Minibinder variants against an NlpE N-terminal domain protein

The target is an NlpE N-terminal domain-containing protein from Flavobacterium.

Target sequence: MKKIILFLLLSVSLYAQEQVFNVQRYCIDEQPFRQGECNVAGNEYSFVFLDTQKHTVVFFLTATKMKYKIVESGVFAPDRNYTFYILENEKGQVTMRINKQHTKIEFMYPNTHIYLTVGKSTKAVHYE

Starting minibinder sequence: SEPPVTEEQLERIREELEEILKDLPDALKKASRAMVEVLKQDPNATLQDVVAAIAQAFTDEDDEASERAVKRIDDFFQRELRKQ

The two are predicted to dock like this:
């Protein structure tokens, strides 16, 4: 009884702490606020690693790695179907948002938006 | 959905990682451990799942040699994934 309850609590904790999203398609819009056209689009495998315990996001757009700290997060007021994350690194801030269905992730830079279609999120591998 | 990764695919990955990371032994060790661990956690892991586990090993690697290795590894994996 006690061991089963502890195992379930531990599993839920690990699930909520670190996730990987497998990117199936990306669309880079270098002129956001126009009709939403993709200047660059592709289906090369890419990944978003989200760790809410360590407050990090690591985005691999193909071989390009971008690392961020999560400064703030919450429900996205303009569209409550999204959770927003204010991300920061040495180059500045970017807003990331993820929909409730975990099928879309968006990175909103001042002059560039990157729209991702993602597959089902999975637990990131934990190792030492 | 995607099929489980095959032993032939895993062997090609091992060979290529050993070549690409021959001068980065700590990174090779981390990538190899990640590959073993994902397969232990999910016997039906796909090639994409293996690639994600290897990519996770490089989330904390920030030097130029690691960045060049990641580009070579990505090029290899994109070719392997297109064969499916």
């Amino acid at each position: 009884m006690k061991k089963i309850i502890l195992f379930l609590l531990l599993s839920v904790s690990l699930y909520a702490q670190e996730q990987v999203f497998n990117v199936q398609r990306y669309c880079i819009d270098e002129q956001p606020f126009r009709q939403g056209e993709c200047n660059v689009a592709g289906n090369e495998y890419s990944f978003v690693f989200l760790d809410t315990q360590k407050h990090t996001v690591v985005f691999f757009l193909t071989a390009t790695k971008m690392k961020y700290k999560i400064v703030e997060s919450g429900v996205f007021a303009p569209d409550r179907n999204y959770t927003f994350y204010i991300l920061e690194n040495e180059k500045g801030q970017v807003t990331m948002r993820i929909n409730k269905q975990h099928t879309k992730i968006e990175f909103m830079y001042p002059n560039t938006h990157i729209y991702l279609t993602v597959g089902k999120s999975t637990k990131a591998v934990h190792y030492e | 959905s995607e099929p489980p990764v095959t032993e032939e695919q895993l062997e090609r990955i091992r060979e290529e990682l050993e070549e690409i990371l021959k001068d980065l032994p700590d990174a090779l060790k981390k990538a190899s451990r990640a590959m073993v661990e994902v397969l232990k956690q999910d016997p039906n892991a796909t090639l994409q799942d293996v690639v994600a586990a290897i990519a996770q090993a490089f989330t904390d690697e920030d030097d130029e040699a690691s960045e060049r290795a990641v580009k070579r590894i990505d090029d290899f994996f994109q070719r392997e994934l297109r064969k499916q």

All structures and binding outcomes here are predicted by computation, and none has been measured.

1. In binder helix 3, Q48 rests against target N22 and Y45, while Q56 contacts target F49, A124 and V125 and hydrogen-bonds to the V125 backbone. Do Q48R and Q56N together reduce predicted binding? Yes, greatly, so the starting design remains the running best. R48 adds a hydrogen bond to target Y45, but N56 loses the packing against A124 and V125. Its shorter reach may be responsible, though neither mutation is tested alone.

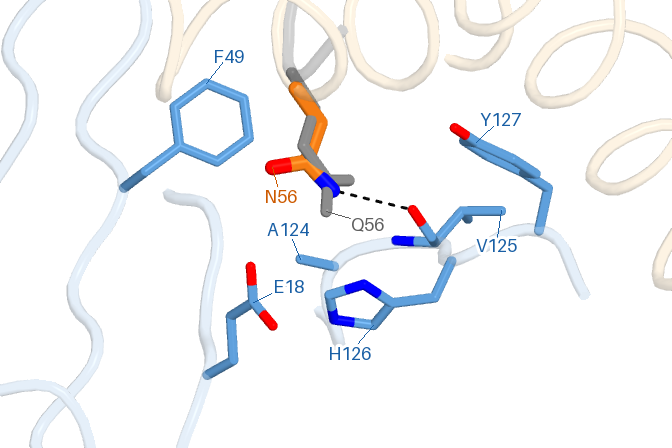
Q56N near target F49, A124 and V125, with the old side chain gray, the new one orange and target residues blue. The close-ups each come from a single predicted structure, whose polar contacts are dashed; the text follows the consensus of the predictions, so the two can differ.

2. Binder loop residue D62 forms salt bridges with target K65 and K67. Is the D62E variant expected to bind worse? No, about equally, and it is not kept. E62 pairs only with K67, while binder A55 gains contact with target F60. Retaining the negative charge may be enough here.

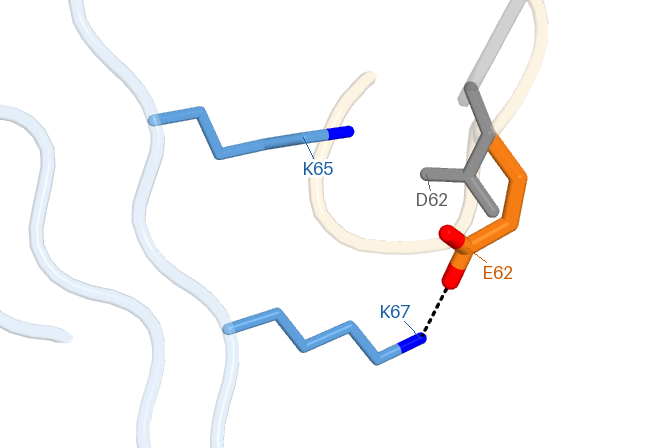
D62E beside target K65 and K67.

3. In binder helix 3, A53 grazes target V125, and T59 sits against target F49, V58 and F60. In the model, do A53L and T59W tighten or loosen the complex? They loosen it severely and are dropped. No reliable pose emerges. Tryptophan may be too bulky for the threonine's site, but A53L could also contribute.

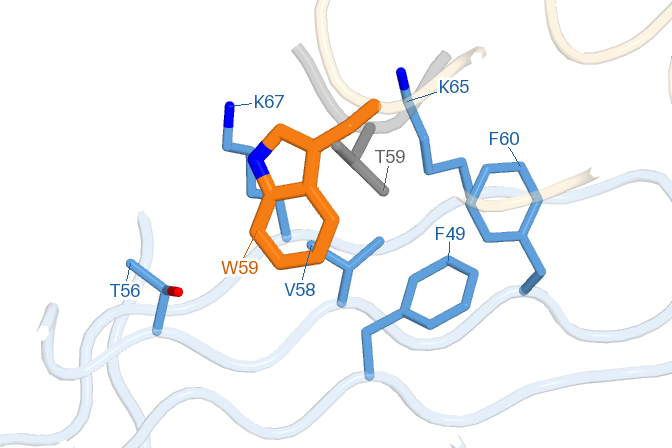
T59W among target F49, V58 and F60.

4. Binder A52, in helix 3, lies against target F47. Which is predicted to bind more strongly, A52F or the running best? The running best, by a wide margin. The variant cannot be placed on the target with confidence, which suggests that a large ring fits poorly where a methyl group sat.

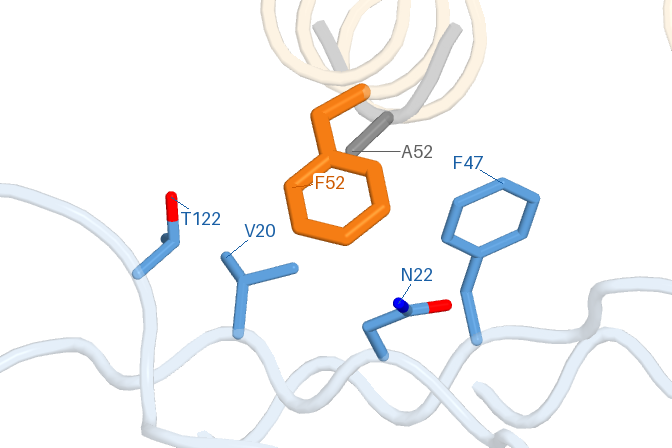
A52F near target V20, N22, F47 and T122.

5. In binder helix 2, V38 touches target V125. Is V38I predicted to be affinity-enhancing, affinity-reducing or neutral? Affinity-enhancing, and it becomes the running best. I38 keeps the contact, and the backbone of binder T59 gains a hydrogen bond to target K65. The extra carbon plausibly fills the space beside V125 better.

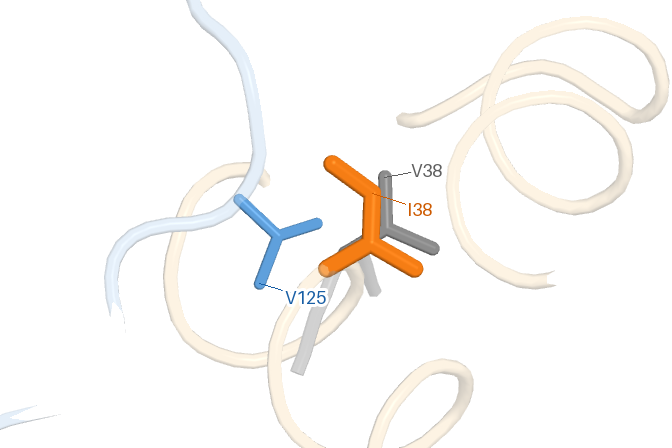
V38I beside target V125.

6. Binder Q41, in helix 2, hydrogen-bonds to the backbone of target H126, and binder D74, in helix 4, contacts target T62 and A63. Do Q41E and D74M reduce predicted binding? No, binding holds, and the running best stands. M74 meets target F47 and A63, but E41 has no stable partner, and helix 2 loses contacts with target V125 and Y127. Gains and losses may cancel.

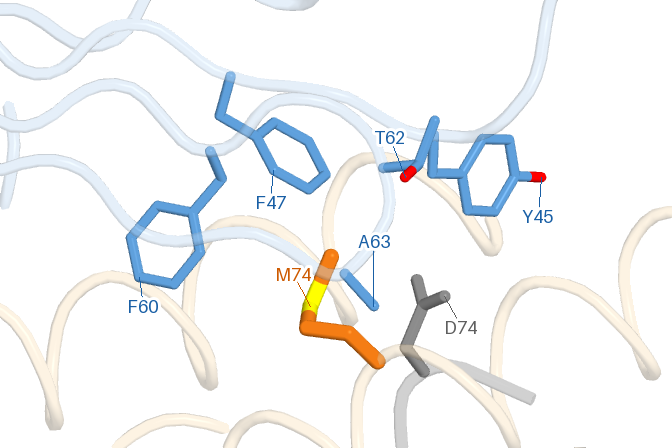
D74M near target F47, T62 and A63.

7. Binder A52 contacts target F47, and binder L81, in helix 4, leans on target Y45. Is a variant with A52F and L81W expected to bind worse? Yes, far worse, and both are discarded. F52 reaches target V20, N22, F47 and T122, while W81 only brushes Y45 and binder T59 loses its backbone bonds to target K65 and K67. Given trial 4, crowding by F52 could be explanation enough, despite its added contacts.

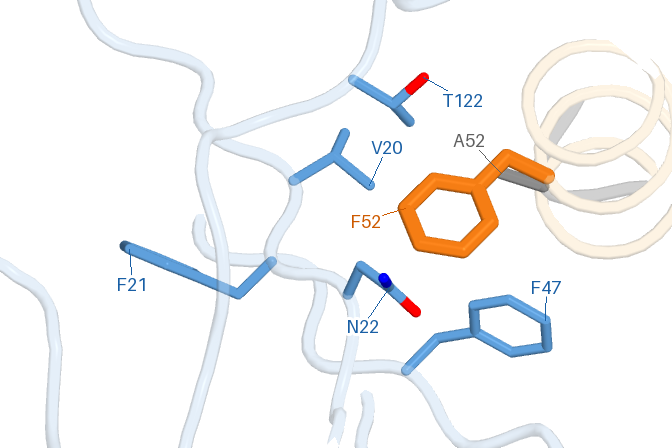
A52F among target V20, F21, N22, F47 and T122.

8. In binder helix 3, A55 faces target F47 and F49. Does A55L tighten or loosen the modelled complex? Neither, and alanine stays. L55 adds target F60 to its partners, and other contacts form elsewhere, but binder T59 loses its backbone bond to target K65. This aromatic patch seems to accept leucine without rewarding it.

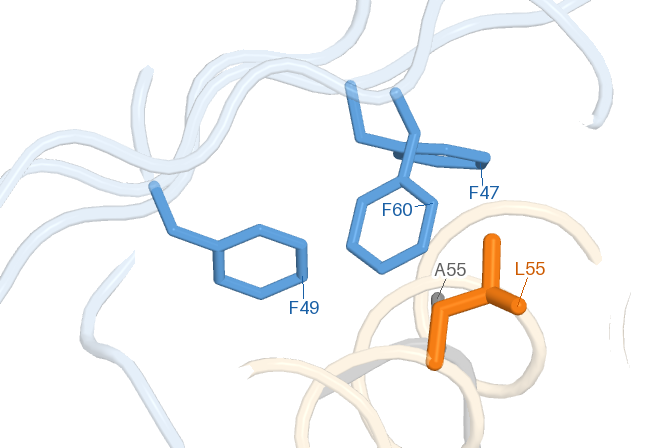
A55L beside target F47, F49 and F60.

9. Binder F58, in helix 3, hydrogen-bonds through its backbone to target K65. Which ranks higher in predicted binding, F58V or the running best? The running best, by far. The variant yields no trustworthy pose. A backbone bond does not explain this, since valine could make it too. The ring may instead support the binder's own fold.

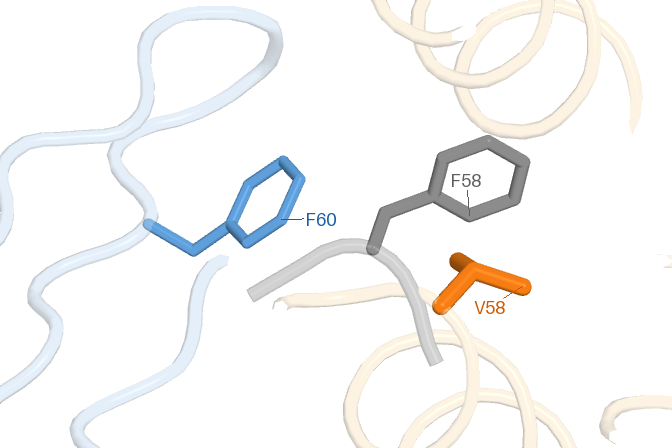
F58V near target F60.

10. In binder helix 4, D74 sits against target T62 and A63. Does the model class D74P as affinity-enhancing, affinity-reducing or neutral? Affinity-reducing, so it is dropped. P74 only skims target Y45, F47 and T62, and binder T59 loses its backbone bonds to target K65 and K67. Methionine is tolerated here in trial 6, so the likely trouble is proline's disruption of the helix rather than the lost charge.

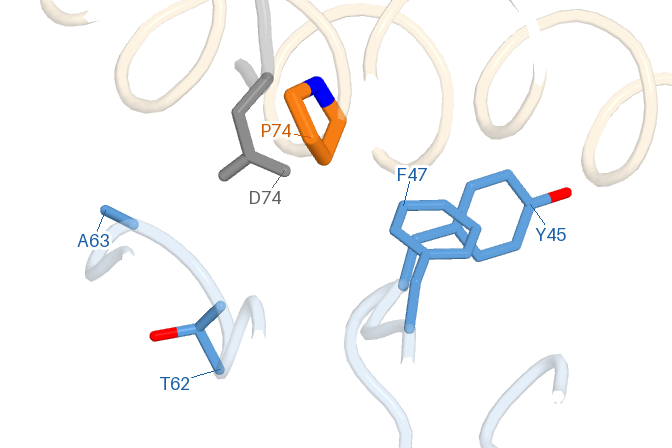
D74P near target Y45, F47, T62 and A63.

11. Binder Q78, in helix 4, contacts target E44 and Y45 and hydrogen-bonds to the Y45 backbone. Does Q78K reduce predicted binding? No, it stays about level, and the mutation is not adopted. K78 retains only E44, while binder E2 and L47 pick up contacts with target Y45, perhaps making up the difference.

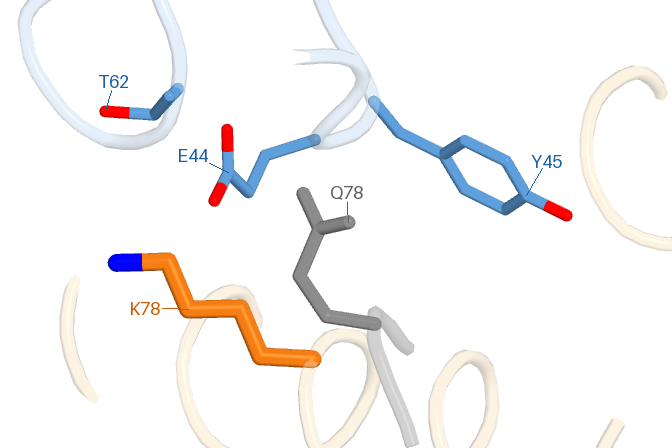
Q78K beside target E44 and Y45.

12. Binder A57, in helix 3, makes no consistent contact with the target. Is the A57V variant expected to bind worse? No, better, and it joins V38I in the running best. V57 only lightly touches target Y127. Elsewhere, binder L47 gains target Y45 and binder Q48 gains target F47 and a bond to the V23 backbone, while helix 2 sheds some contacts. The direct contact explains little, so a subtle shift in seating may be involved.

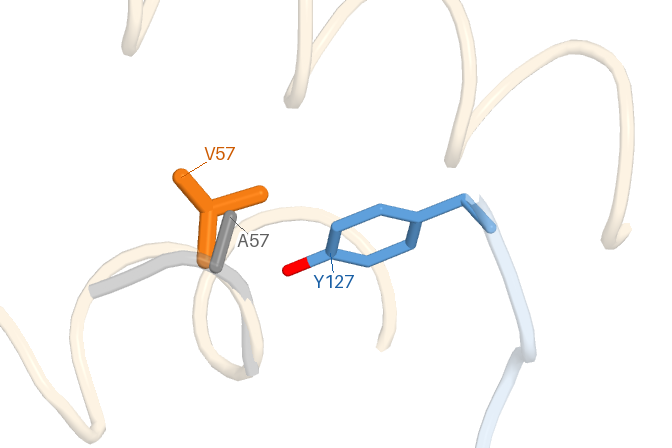
A57V near target Y127.

13. Binder I38 touches target V125, and binder K71, in helix 4, touches target A63. In the model, do I38L and K71M tighten or loosen the complex? Neither, and they are not carried forward. Both new side chains keep the same partners, probably because they offer similar nonpolar surface.

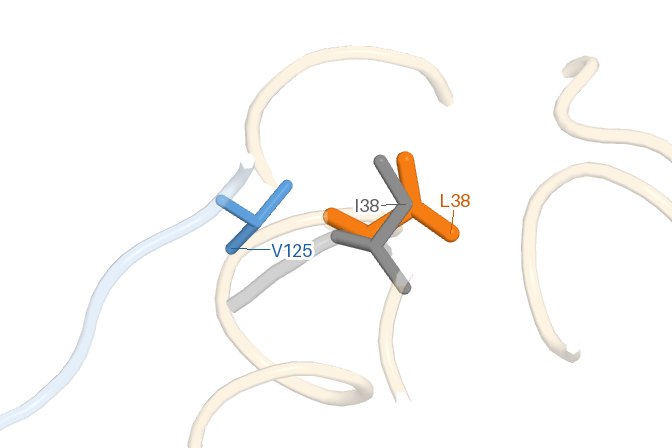
I38L beside target V125.

14. In binder helix 3, V51 contacts target Y45 and F47, and in helix 4, L81 also meets Y45. Which is predicted to bind more strongly, V51K with L81K or the running best? The variant appears stronger and becomes the running best. Both lysines preserve the packing. K51 adds a hydrogen bond to the target Y45 backbone, and K81 bonds to the backbone and side chain of target N43. Lysine's long nonpolar stem and charged tip seem to suit aromatic rings beside a polar loop, though neither mutation can be credited alone.

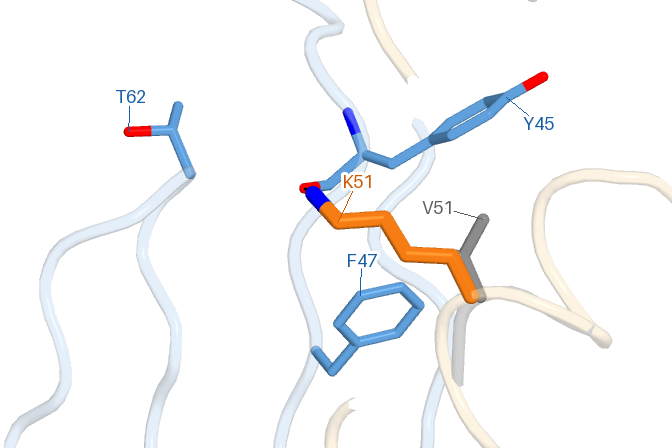
V51K near target Y45, F47 and T62.

15. Binder V70, in helix 4, lies against target F60 and A63. Is V70L predicted to enhance affinity, reduce it or be neutral? It is neutral, so valine stays. L70 keeps F60 but loses A63, suggesting that this second contact is dispensable.

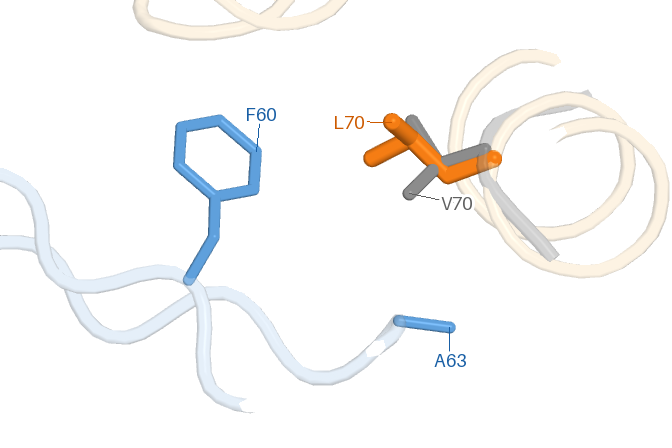
V70L beside target F60 and A63.

16. Binder R33, in helix 2, makes only glancing contact with target Y127. Does R33Y reduce predicted binding? No, binding holds, and the running best is unchanged. Y33 settles against target V125 and Y127, but binder I38 loses V125, and binder Q56 and V57 lose Y127. The tyrosine appears to trade one set of contacts for another.

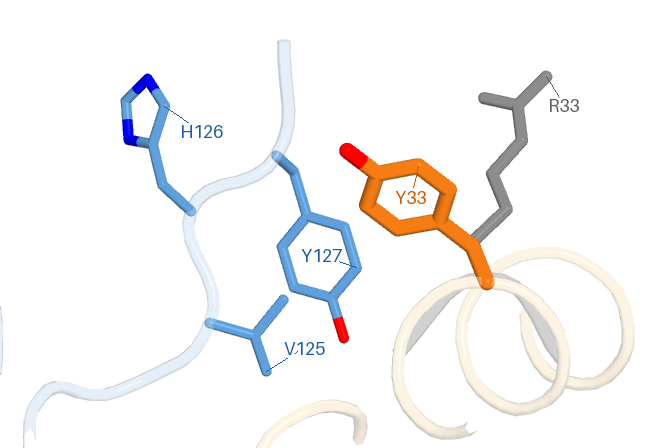
R33Y near target V125, H126 and Y127.

The best design overall is that of trial 14, carrying V38I, V51K, A57V and L81K. It is predicted to bind far better than the starting design, and its interface is modelled with confidence.

Final sequence: SEPPVTEEQLERIREELEEILKDLPDALKKASRAMVEILKQDPNATLQDVKAAIAQVFTDEDDEASERAVKRIDDFFQREKRKQ

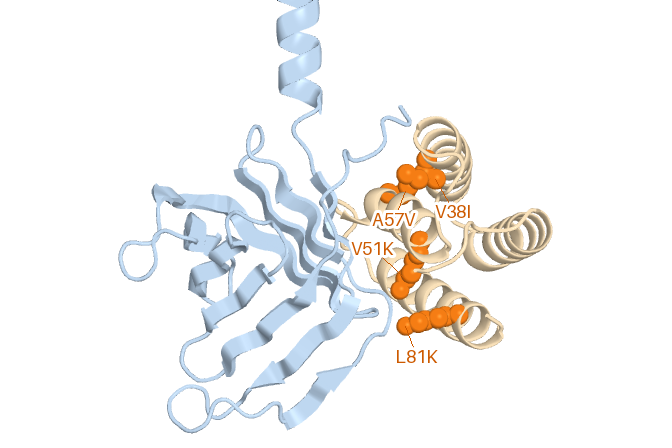
The whole final complex, with the target pale blue, the binder pale orange and the side chains that differ from the start as orange spheres.

The predictions favor a binder that lays helix 3 across target F47, F49 and F60, using compact side chains at A52, A55 and T59, with room for leucine at 55. Binder Q56 spans target F49 and the loop around V125, where the model also prefers isoleucine over valine at binder position 38, with leucine apparently comparable, and valine over alanine at 57. An acidic residue at binder position 62 complements the target lysines, and valine or leucine at 70 covers target F60. Near target N43 and Y45, the favored pairing is lysine at binder positions 51 and 81, combining packing with hydrogen bonds.

The predictions disfavor phenylalanine at binder position 52, valine in place of F58 and proline at 74. They also argue against Q48R with Q56N and A53L with T59W, although these are judged only as pairs. Extra contacts alone do not assure better predicted binding: the favored mutations add modest bulk or hydrogen bonds while keeping the packing on the target's aromatic face.